A tryptophan, with two phenylalanines and a proline nearby, marks the binding site on this target, the CheB-type methylesterase domain of protein-glutamate methylesterase/protein-glutamine glutaminase 3 from Anaeromyxobacter dehalogenans. The binder is a helical minibinder of 65 residues. All structures and binding effects described here are computed predictions rather than measurements.

Target sequence: DVPRGRVVAVAASTGGPAALQRILARLPAALPAPLLVVQHIALGFAEGFARWLASAGPLPARVARDGLLLEPGVVHVAPDDRHLGVSADGTRATVTDAAPVGGFRPSGTPLFRSVAAAYGAGAVGVILSGMGRDGVEGLADLRRAGGRVVAQEAASCAVDGMPGAARAAGLADAVLAPDAIADRLALWLRR

Starting binder sequence: SLEEIFRKLRERLGDELFEKLFEFYEKYHVEGNIAIDFSDALNYVVDDYEERKRLFFKIKEVLEE

This is the structural model for those sequences.
């Protein structure tokens, strides 16, 4: 029983699927943390996206349901038109229909805030290619809680808005291309 | 075939919108999923959340034909 274990939370938008494909293809099958993913998809394609992520690498991927137990080595994808988060004790997914944040539902900001509150220093936040700055305010909370932040490096992004904003705000502990992000996650989670 | 899918998408979405989405697709597509690629392209091209939802329904209709 390690309720305050580790978690990886990811926010992505334009260019995110390509970055996620590379990361998930490279992550080890025995990753000792759940991964929670907010990908801005223009519509109700969360189930297809989860299946596609599952085909990218060794980790199973599922669309999150409210109250679902979060298991290490499983990718949990935000449902269509809902916000994804974690319960206060960190053990379960939360799925809510609160208003869009900055025009997005799902949004990375409520995801990062919830994992920051539940996991503190055990949380790792990853911000990938995307237009705008969704997730940045949540990463600030995650960093204040002791979590670590990885931002995708500019040259590897389709659109360097979201990771660029995180870097400009001084939030990134590491700035890496997708393959290196996978390696760093495996290293950081191993301890 | 991909040519037939793209022809149908152009018919359903109109030339102007399709060309913008296709430009993104050509540069950034991922292997094995047209729906993901065009969903990603819609994020780049169309700002309005509800309009993106309506347009993706049209795309899904073509892909399910």
């Amino acid at each position: 029983d390690v309720p305050r274990g580790r978690v990886v939370a990811v926010a992505a938008s334009t260019g995110g699927p390509a970055a996620l494909q590379r990361i998930l293809a490279r992550l080890p099958a025995a990753l000792p943390a759940p991964l929670l993913v907010v990908q801005h998809i223009a519509l109700g394609f969360a189930e297809g996206f989860a299946r596609w992520l599952a085909s990218a690498g060794p980790l199973p991927a599922r669309v999150a349901r409210d109250g679902l137990l979060l298991e290490p080595g499983v990718v949990h994808v935000a449902p269509d038109d809902r916000h994804l988060g974690v319960s206060a004790d960190g053990t379960r997914a939360t799925v809510t229909d609160a208003a869009p944040v900055g025009g997005f539902r799902p949004s990375g900001t409520p995801l990062f805030r919830s994992v920051a509150a539940a996991y503190g220093a055990g949380a790792v936040g990853v911000i990938l290619s995307g237009m705008g700055r969704d997730g940045v305010e949540g990463l600030a909370d995650l960093r204040r809680a002791g979590g670590r932040v990885v931002a995708q490096e500019a040259a590897s992004c389709a659109v360097d808005g979201m990771p660029g904003a995180a870097r400009a705000a001084g939030l990134a502990d590491a700035v890496l291309a997708p393959d290196a992000i996978a390696d760093r996650l495996a290293l950081w989670l191993r301890r | 075939s991909l040519e037939e899918i793209f022809r149908k998408l152009r018919e359903r979405l109109g030339d102007e919108l399709f060309e913008k989405l296709f430009e993104f697709y050509e540069k950034y597509h991922v292997e094995g999923n047209i729906a993901i690629d065009f969903s990603d392209a819609l994020n780049y091209v169309v700002d309005d959340y509800e309009e993106r939802k309506r347009l993706f329904f049209k795309i899904k209709e073509v892909l399910e034909e």

Each mutant edits the baseline, the best binder so far.

## Mutant 1: L42Y

Binder Leu42, in helix 3, has no steady target contact. Were the binder to take on L42Y, the predicted result would be a loss of binding. No reliable pose emerges, and the edit is dropped. The larger ring may disturb the binder's own packing.

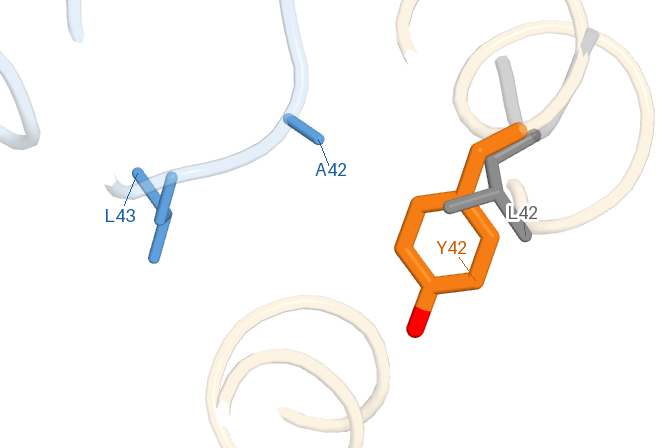
L42Y near target Ala42 and Leu43, with the old side chain gray, the new one orange and target residues blue. The close-ups each come from a single predicted structure, whose polar contacts are dashed; a bond that most other predictions lack is treated as absent in the text.

## Mutant 2: A35I

Binder Ala35, in helix 3, rests against target Phe45. A35I leaves the modelled hold on the target about as it was. Isoleucine meets the same ring, so the extra bulk apparently adds little. Alanine stays.

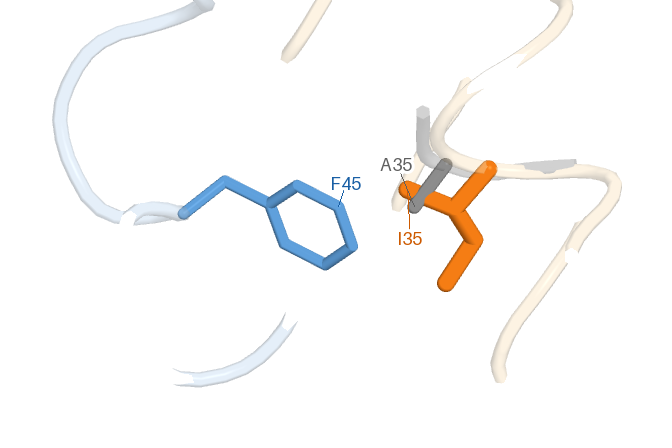
A35I beside target Phe45.

## Mutant 3: D47K and Y49K

Neither binder Asp47, in a loop, nor Tyr49, in helix 4, touches the target consistently. With D47K and Y49K, the binder is expected to bind more tightly, and both enter the baseline. Lys47 only grazes target Met131 and Lys49 finds no steady partner, so contacts do not explain the gain. The added positive charge may contribute.

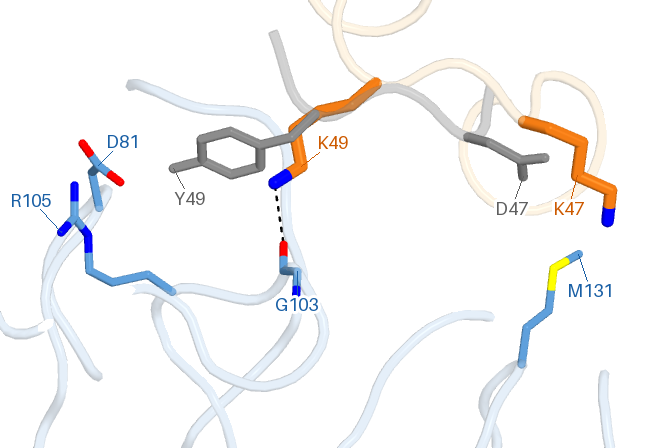
D47K and Y49K with target Asp81, Gly103, Arg105 and Met131.

## Mutant 4: S39D

Binder Ser39, in helix 3, hydrogen-bonds to the backbone of target Ala42. Carrying S39D, the design is probably a stronger binder, and it becomes the baseline. Aspartate keeps the bond and also lies against target Phe45. Its carboxylate may be a better partner for the backbone than a hydroxyl is.

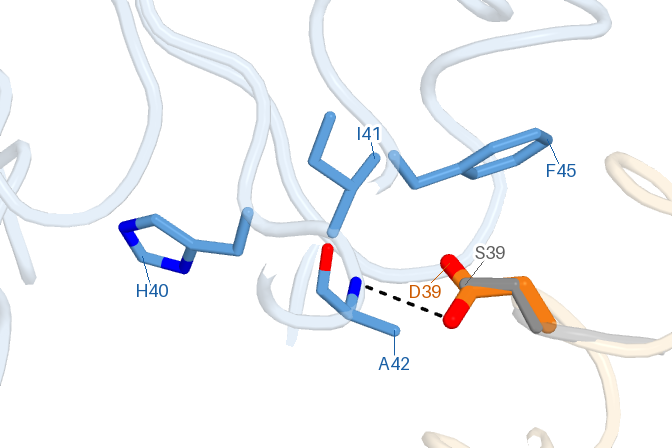
S39D with target His40, Ile41, Ala42 and Phe45.

## Mutant 5: E31L

The backbone of binder loop residue Glu31 hydrogen-bonds to target Gln21 and Trp52. Adopting E31L would bring a large predicted loss of binding, so glutamate stays. Only the Trp52 bond survives. Binder Asp39 shifts its packing from target Phe45 to Ala42, binder Asn43 loses its bond to target His40, and binder Tyr44 leaves target Met131. A hydrophobic residue here may unsettle the whole interface.

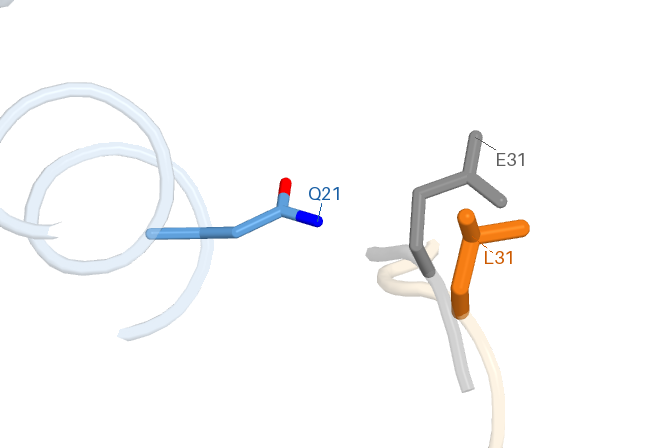
E31L beside target Gln21.

## Mutant 6: V30P and D39S

Binder loop residue Val30 nestles against target Pro17, Ala18 and Trp52, while binder Asp39 engages target Ala42 and Phase-adjacent Phe45. V30P with D39S leaves the computed hold far looser, and both are discarded. No dependable pose is found. Serine undoes the previous gain, and proline may also distort the loop.

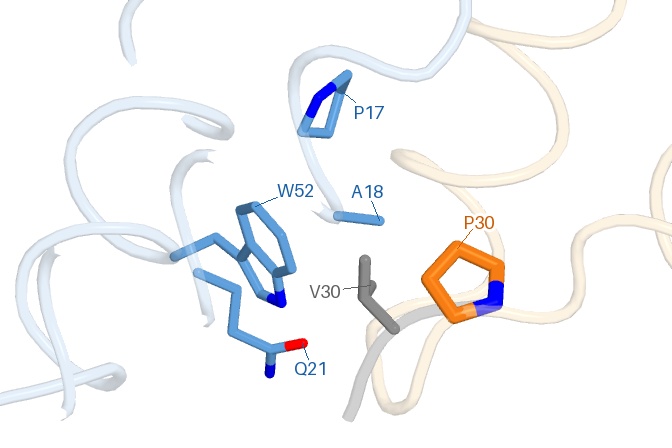
V30P with target Pro17, Ala18, Gln21 and Trp52.

## Mutant 7: D40Y and Y44F

In helix 3, binder Asp40 touches target Thr14 and Pro17 and hydrogen-bonds to the Gly15 backbone. Binder Tyr44 covers target Thr14, Met131 and Val159. With D40Y and Y44F, the binder is expected to bind far less tightly, and neither is kept. Its placement becomes uncertain. A bulky ring may not fit where aspartate meets the backbone, though this pair alone cannot assign the cause.

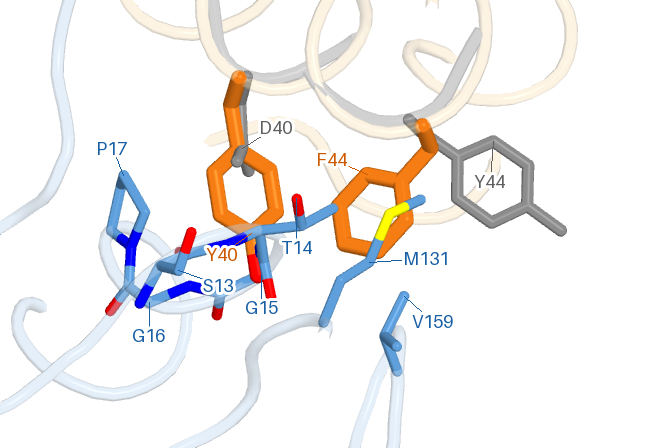
D40Y and Y44F laid onto the earlier pose, with target Ser13 to Pro17, Met131 and Val159.

## Mutant 8: Y28L and D39R

Binder Tyr28, in helix 2, leans on target Ala158, and binder Asp39 bonds to the target Ala42 backbone. Carrying Y28L and D39R, the design is probably a much weaker binder, so the baseline stands. The complex cannot be modelled reliably. Losing a flat ring or replacing a short acceptor with a long cation could each be responsible.

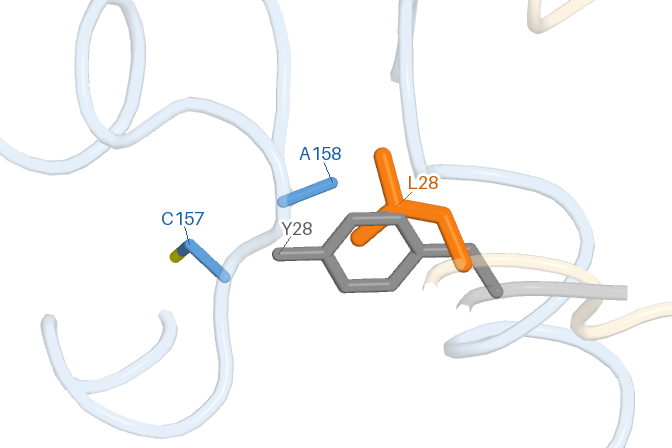
Y28L laid onto the earlier pose, with target Cys157 and Ala158.

## Mutant 9: N33V and I36T

Binder loop residue Asn33 touches target Trp52, and binder Ile36, in helix 3, sits among target Pro17, Phe45, Phe49 and Trp52. Were the binder to take on N33V and I36T, predicted binding would fall sharply. No trustworthy pose results, and both are dropped. A hydroxyl probably suits this nonpolar pocket poorly, although valine may also upset the loop.

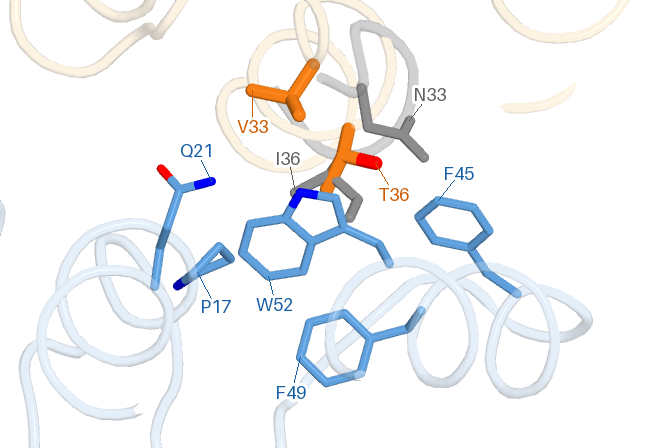
N33V and I36T laid onto the earlier pose, with target Pro17, Gln21, Phe45, Phe49 and Trp52.

## Mutant 10: F24Y and V30R

Binder Phe24, in helix 2, contacts target Thr14 and Ala158, and binder Val30 meets target Pro17, Ala18 and Trp52. F24Y with V30R loosens the modelled hold greatly, and the pair is set aside. Tyr24 keeps Ala158 and bonds to the target Gly15 backbone, but Arg30 has no steady contact. Binder Asp39, Asn43 and Tyr44 change contacts as in mutant 5. Losing valine's nonpolar fit may outweigh the new bond.

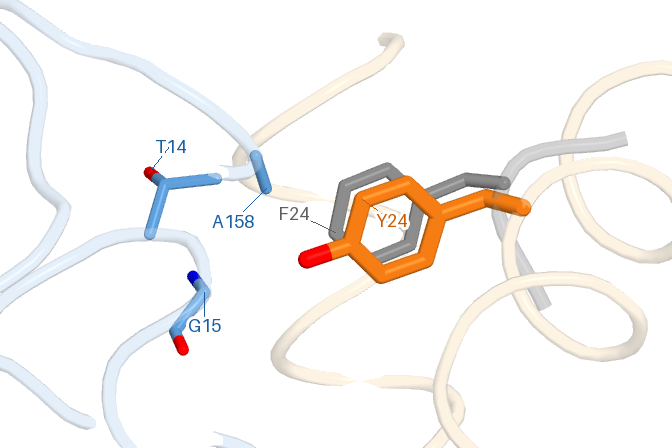
F24Y with target Thr14, Gly15 and Ala158.

## Mutant 11: Y44F

Binder Tyr44 lies across target Thr14, Met131 and Val159. With Y44F alone, the binder is expected to bind about as tightly, and tyrosine stays. Phenylalanine keeps the same partners, so the hydroxyl seems dispensable. This points to D40Y as the main liability in mutant 7.

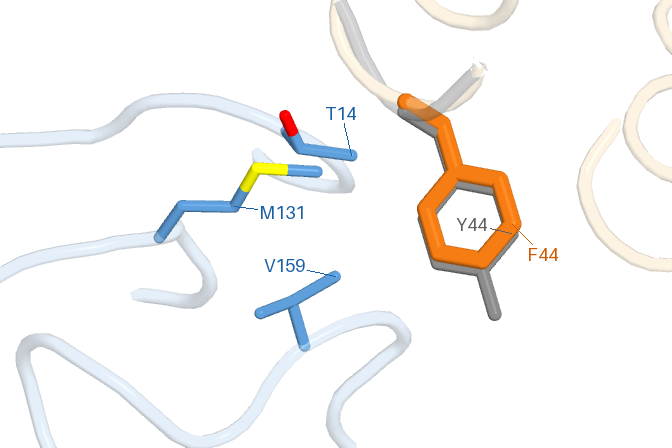
Y44F with target Thr14, Met131 and Val159.

## Mutant 12: Y28F

Binder Tyr28 rests on target Ala158. Carrying Y28F, the design probably binds no differently, and the baseline is unchanged. Phenylalanine preserves the contact, suggesting that the ring provides it.

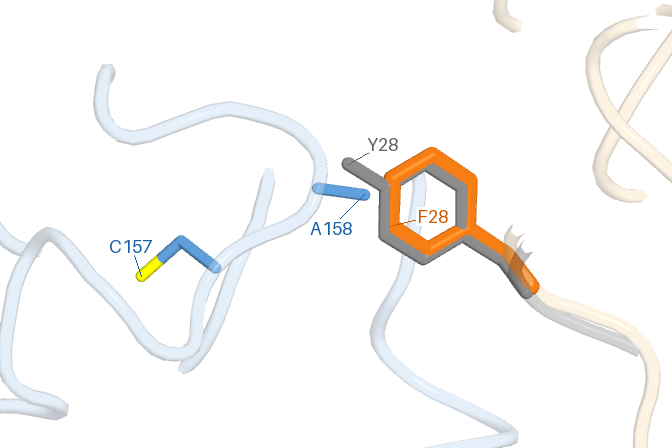
Y28F with target Cys157 and Ala158.

## Mutant 13: F24Y and K53R

Binder Phe24 touches target Thr14 and Ala158, while binder Lys53, in helix 4, brushes target Leu43. Taking on F24Y and K53R would improve predicted binding, and both join the baseline. Tyr24 retains both contacts and bonds to the target Gly15 backbone, whereas Arg53 has no steady contact. The new bond is a plausible but unisolated cause, and V30R now looks the likelier liability in mutant 10.

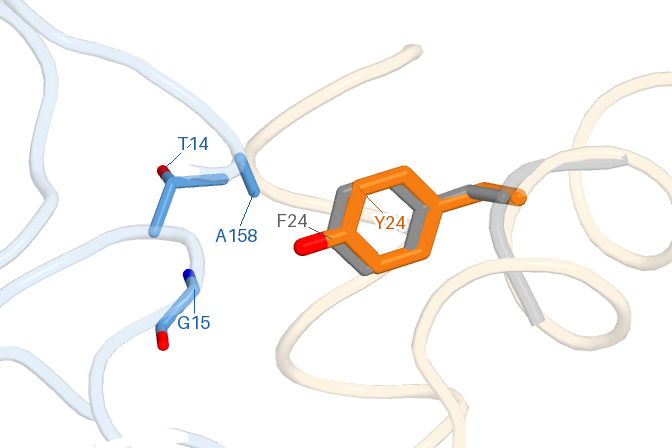
F24Y with target Thr14, Gly15 and Ala158.

## Mutant 14: E31W

Binder Glu31 bonds through its backbone to target Gln21 and Trp52. E31W leaves the computed hold looser and is dropped. Both bonds persist, so contacts do not explain the loss. Together with E31L, it suggests that this position disfavors hydrophobic side chains.

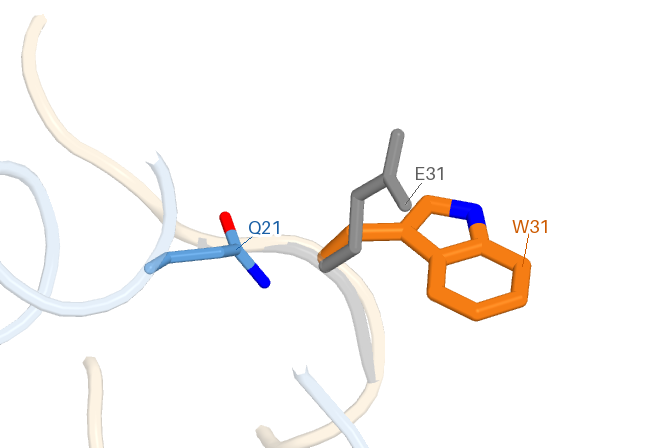
E31W beside target Gln21.

## Mutant 15: I36V

Binder Ile36 occupies the pocket of target Pro17, Phe45, Phe49 and Trp52. With I36V, the binder is expected to bind more tightly, giving a new baseline. Valine keeps these partners, although binder Asp40 loses touch with target Thr14. The pocket may prefer a smaller residue that, unlike threonine, remains nonpolar.

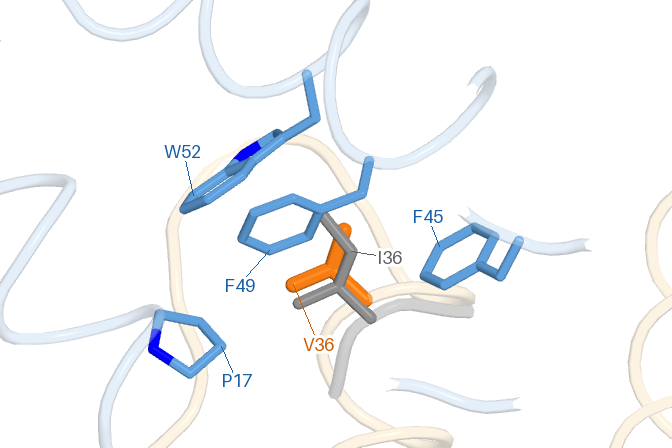
I36V among target Pro17, Phe45, Phe49 and Trp52.

## Mutant 16: E31N and G32I

Binder Glu31 makes backbone bonds to target Gln21 and Trp52, and neighboring Gly32 skims that tryptophan. Carrying E31N and G32I, the design is probably a far weaker binder, and neither edit is retained. No reliable pose is obtained. The loop may need glycine's flexibility, glutamate's charge, or both.

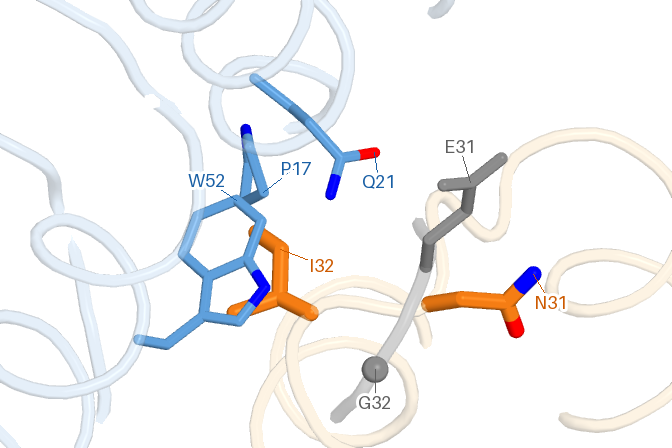
E31N and G32I laid onto the earlier pose, with target Pro17, Gln21 and Trp52.

## Mutant 17: Y24N

Binder Tyr24 contacts target Thr14 and Ala158 and bonds to the Gly15 backbone. Were the binder to take on Y24N, the predicted loss of binding would be large, so tyrosine stays. The pose becomes uncertain. Asparagine probably lacks both the ring's packing surface and the reach to Gly15.

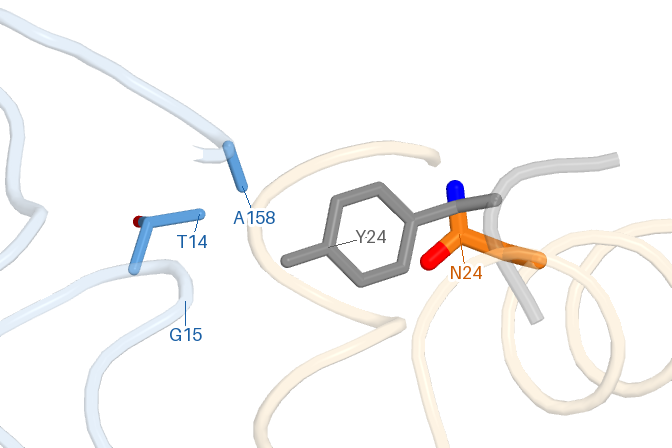
Y24N with target Thr14, Gly15 and Ala158.

## Mutant 18: Y28H and I34L

Binder Tyr28 leans on target Ala158, while binder Ile34, in helix 3, has no steady target contact. Y28H with I34L tightens the modelled hold, and both are kept. His28 still meets Ala158, Leu34 gains no partner, and binder Val30 loses a contact with target Gln21. Contacts do not explain the gain, though leucine may stabilize the helix.

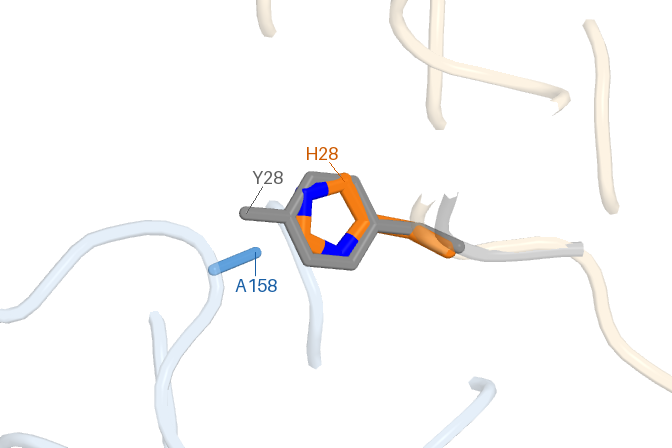
Y28H beside target Ala158.

## What the target wants

Mutant 18 is the best design overall, carrying F24Y, Y28H, I34L, I36V, S39D, D47K, Y49K and K53R. It has a confidently modelled interface and is predicted to bind far better than the start.

Final binder sequence: SLEEIFRKLRERLGDELFEKLFEYYEKHHVEGNLAVDFDDALNYVVKDKEERRRLFFKIKEVLEE

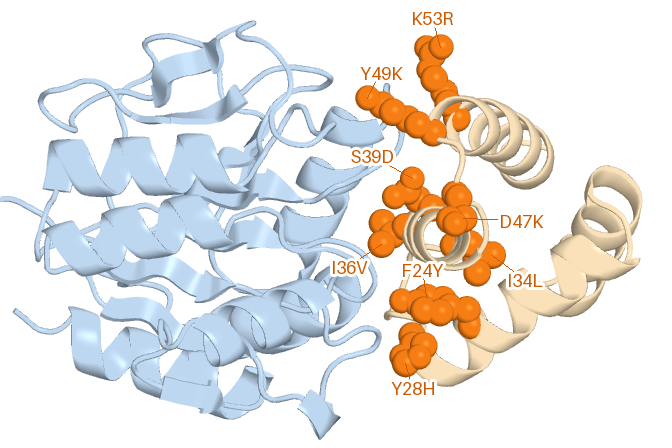
The final complex, with the target pale blue, the binder pale orange and side chains that differ from the start as orange spheres.

The predictions favor compact nonpolar residues against the target's hydrophobic patch: binder Val36 among Pro17, Phe45, Phe49 and Trp52, and binder Val30 against Pro17, Ala18 and Trp52. Binder Ala35 and Phe56 flank target Phe45, and enlarging Ala35 to isoleucine brings no predicted benefit.

The target's loop backbone calls for hydrogen-bonding side chains, with binder Tyr24 and Asp40 reaching Gly15, Asp39 reaching Ala42, and Asn43 reaching His40. Rings are favored at binder positions 24, 28 and 44, over target Thr14, Met131, Ala158 and Val159, and the last two positions need no hydroxyl. The binder loop from Val30 to Asn33 is best left intact beside target Gln21 and Trp52.

The predictions disfavor hydrophobic replacements for binder Glu31, asparagine at 24 and tyrosine at 42. On less direct evidence from paired edits, they also argue against proline or arginine at 30, threonine at 36, arginine at 39 and tyrosine at 40.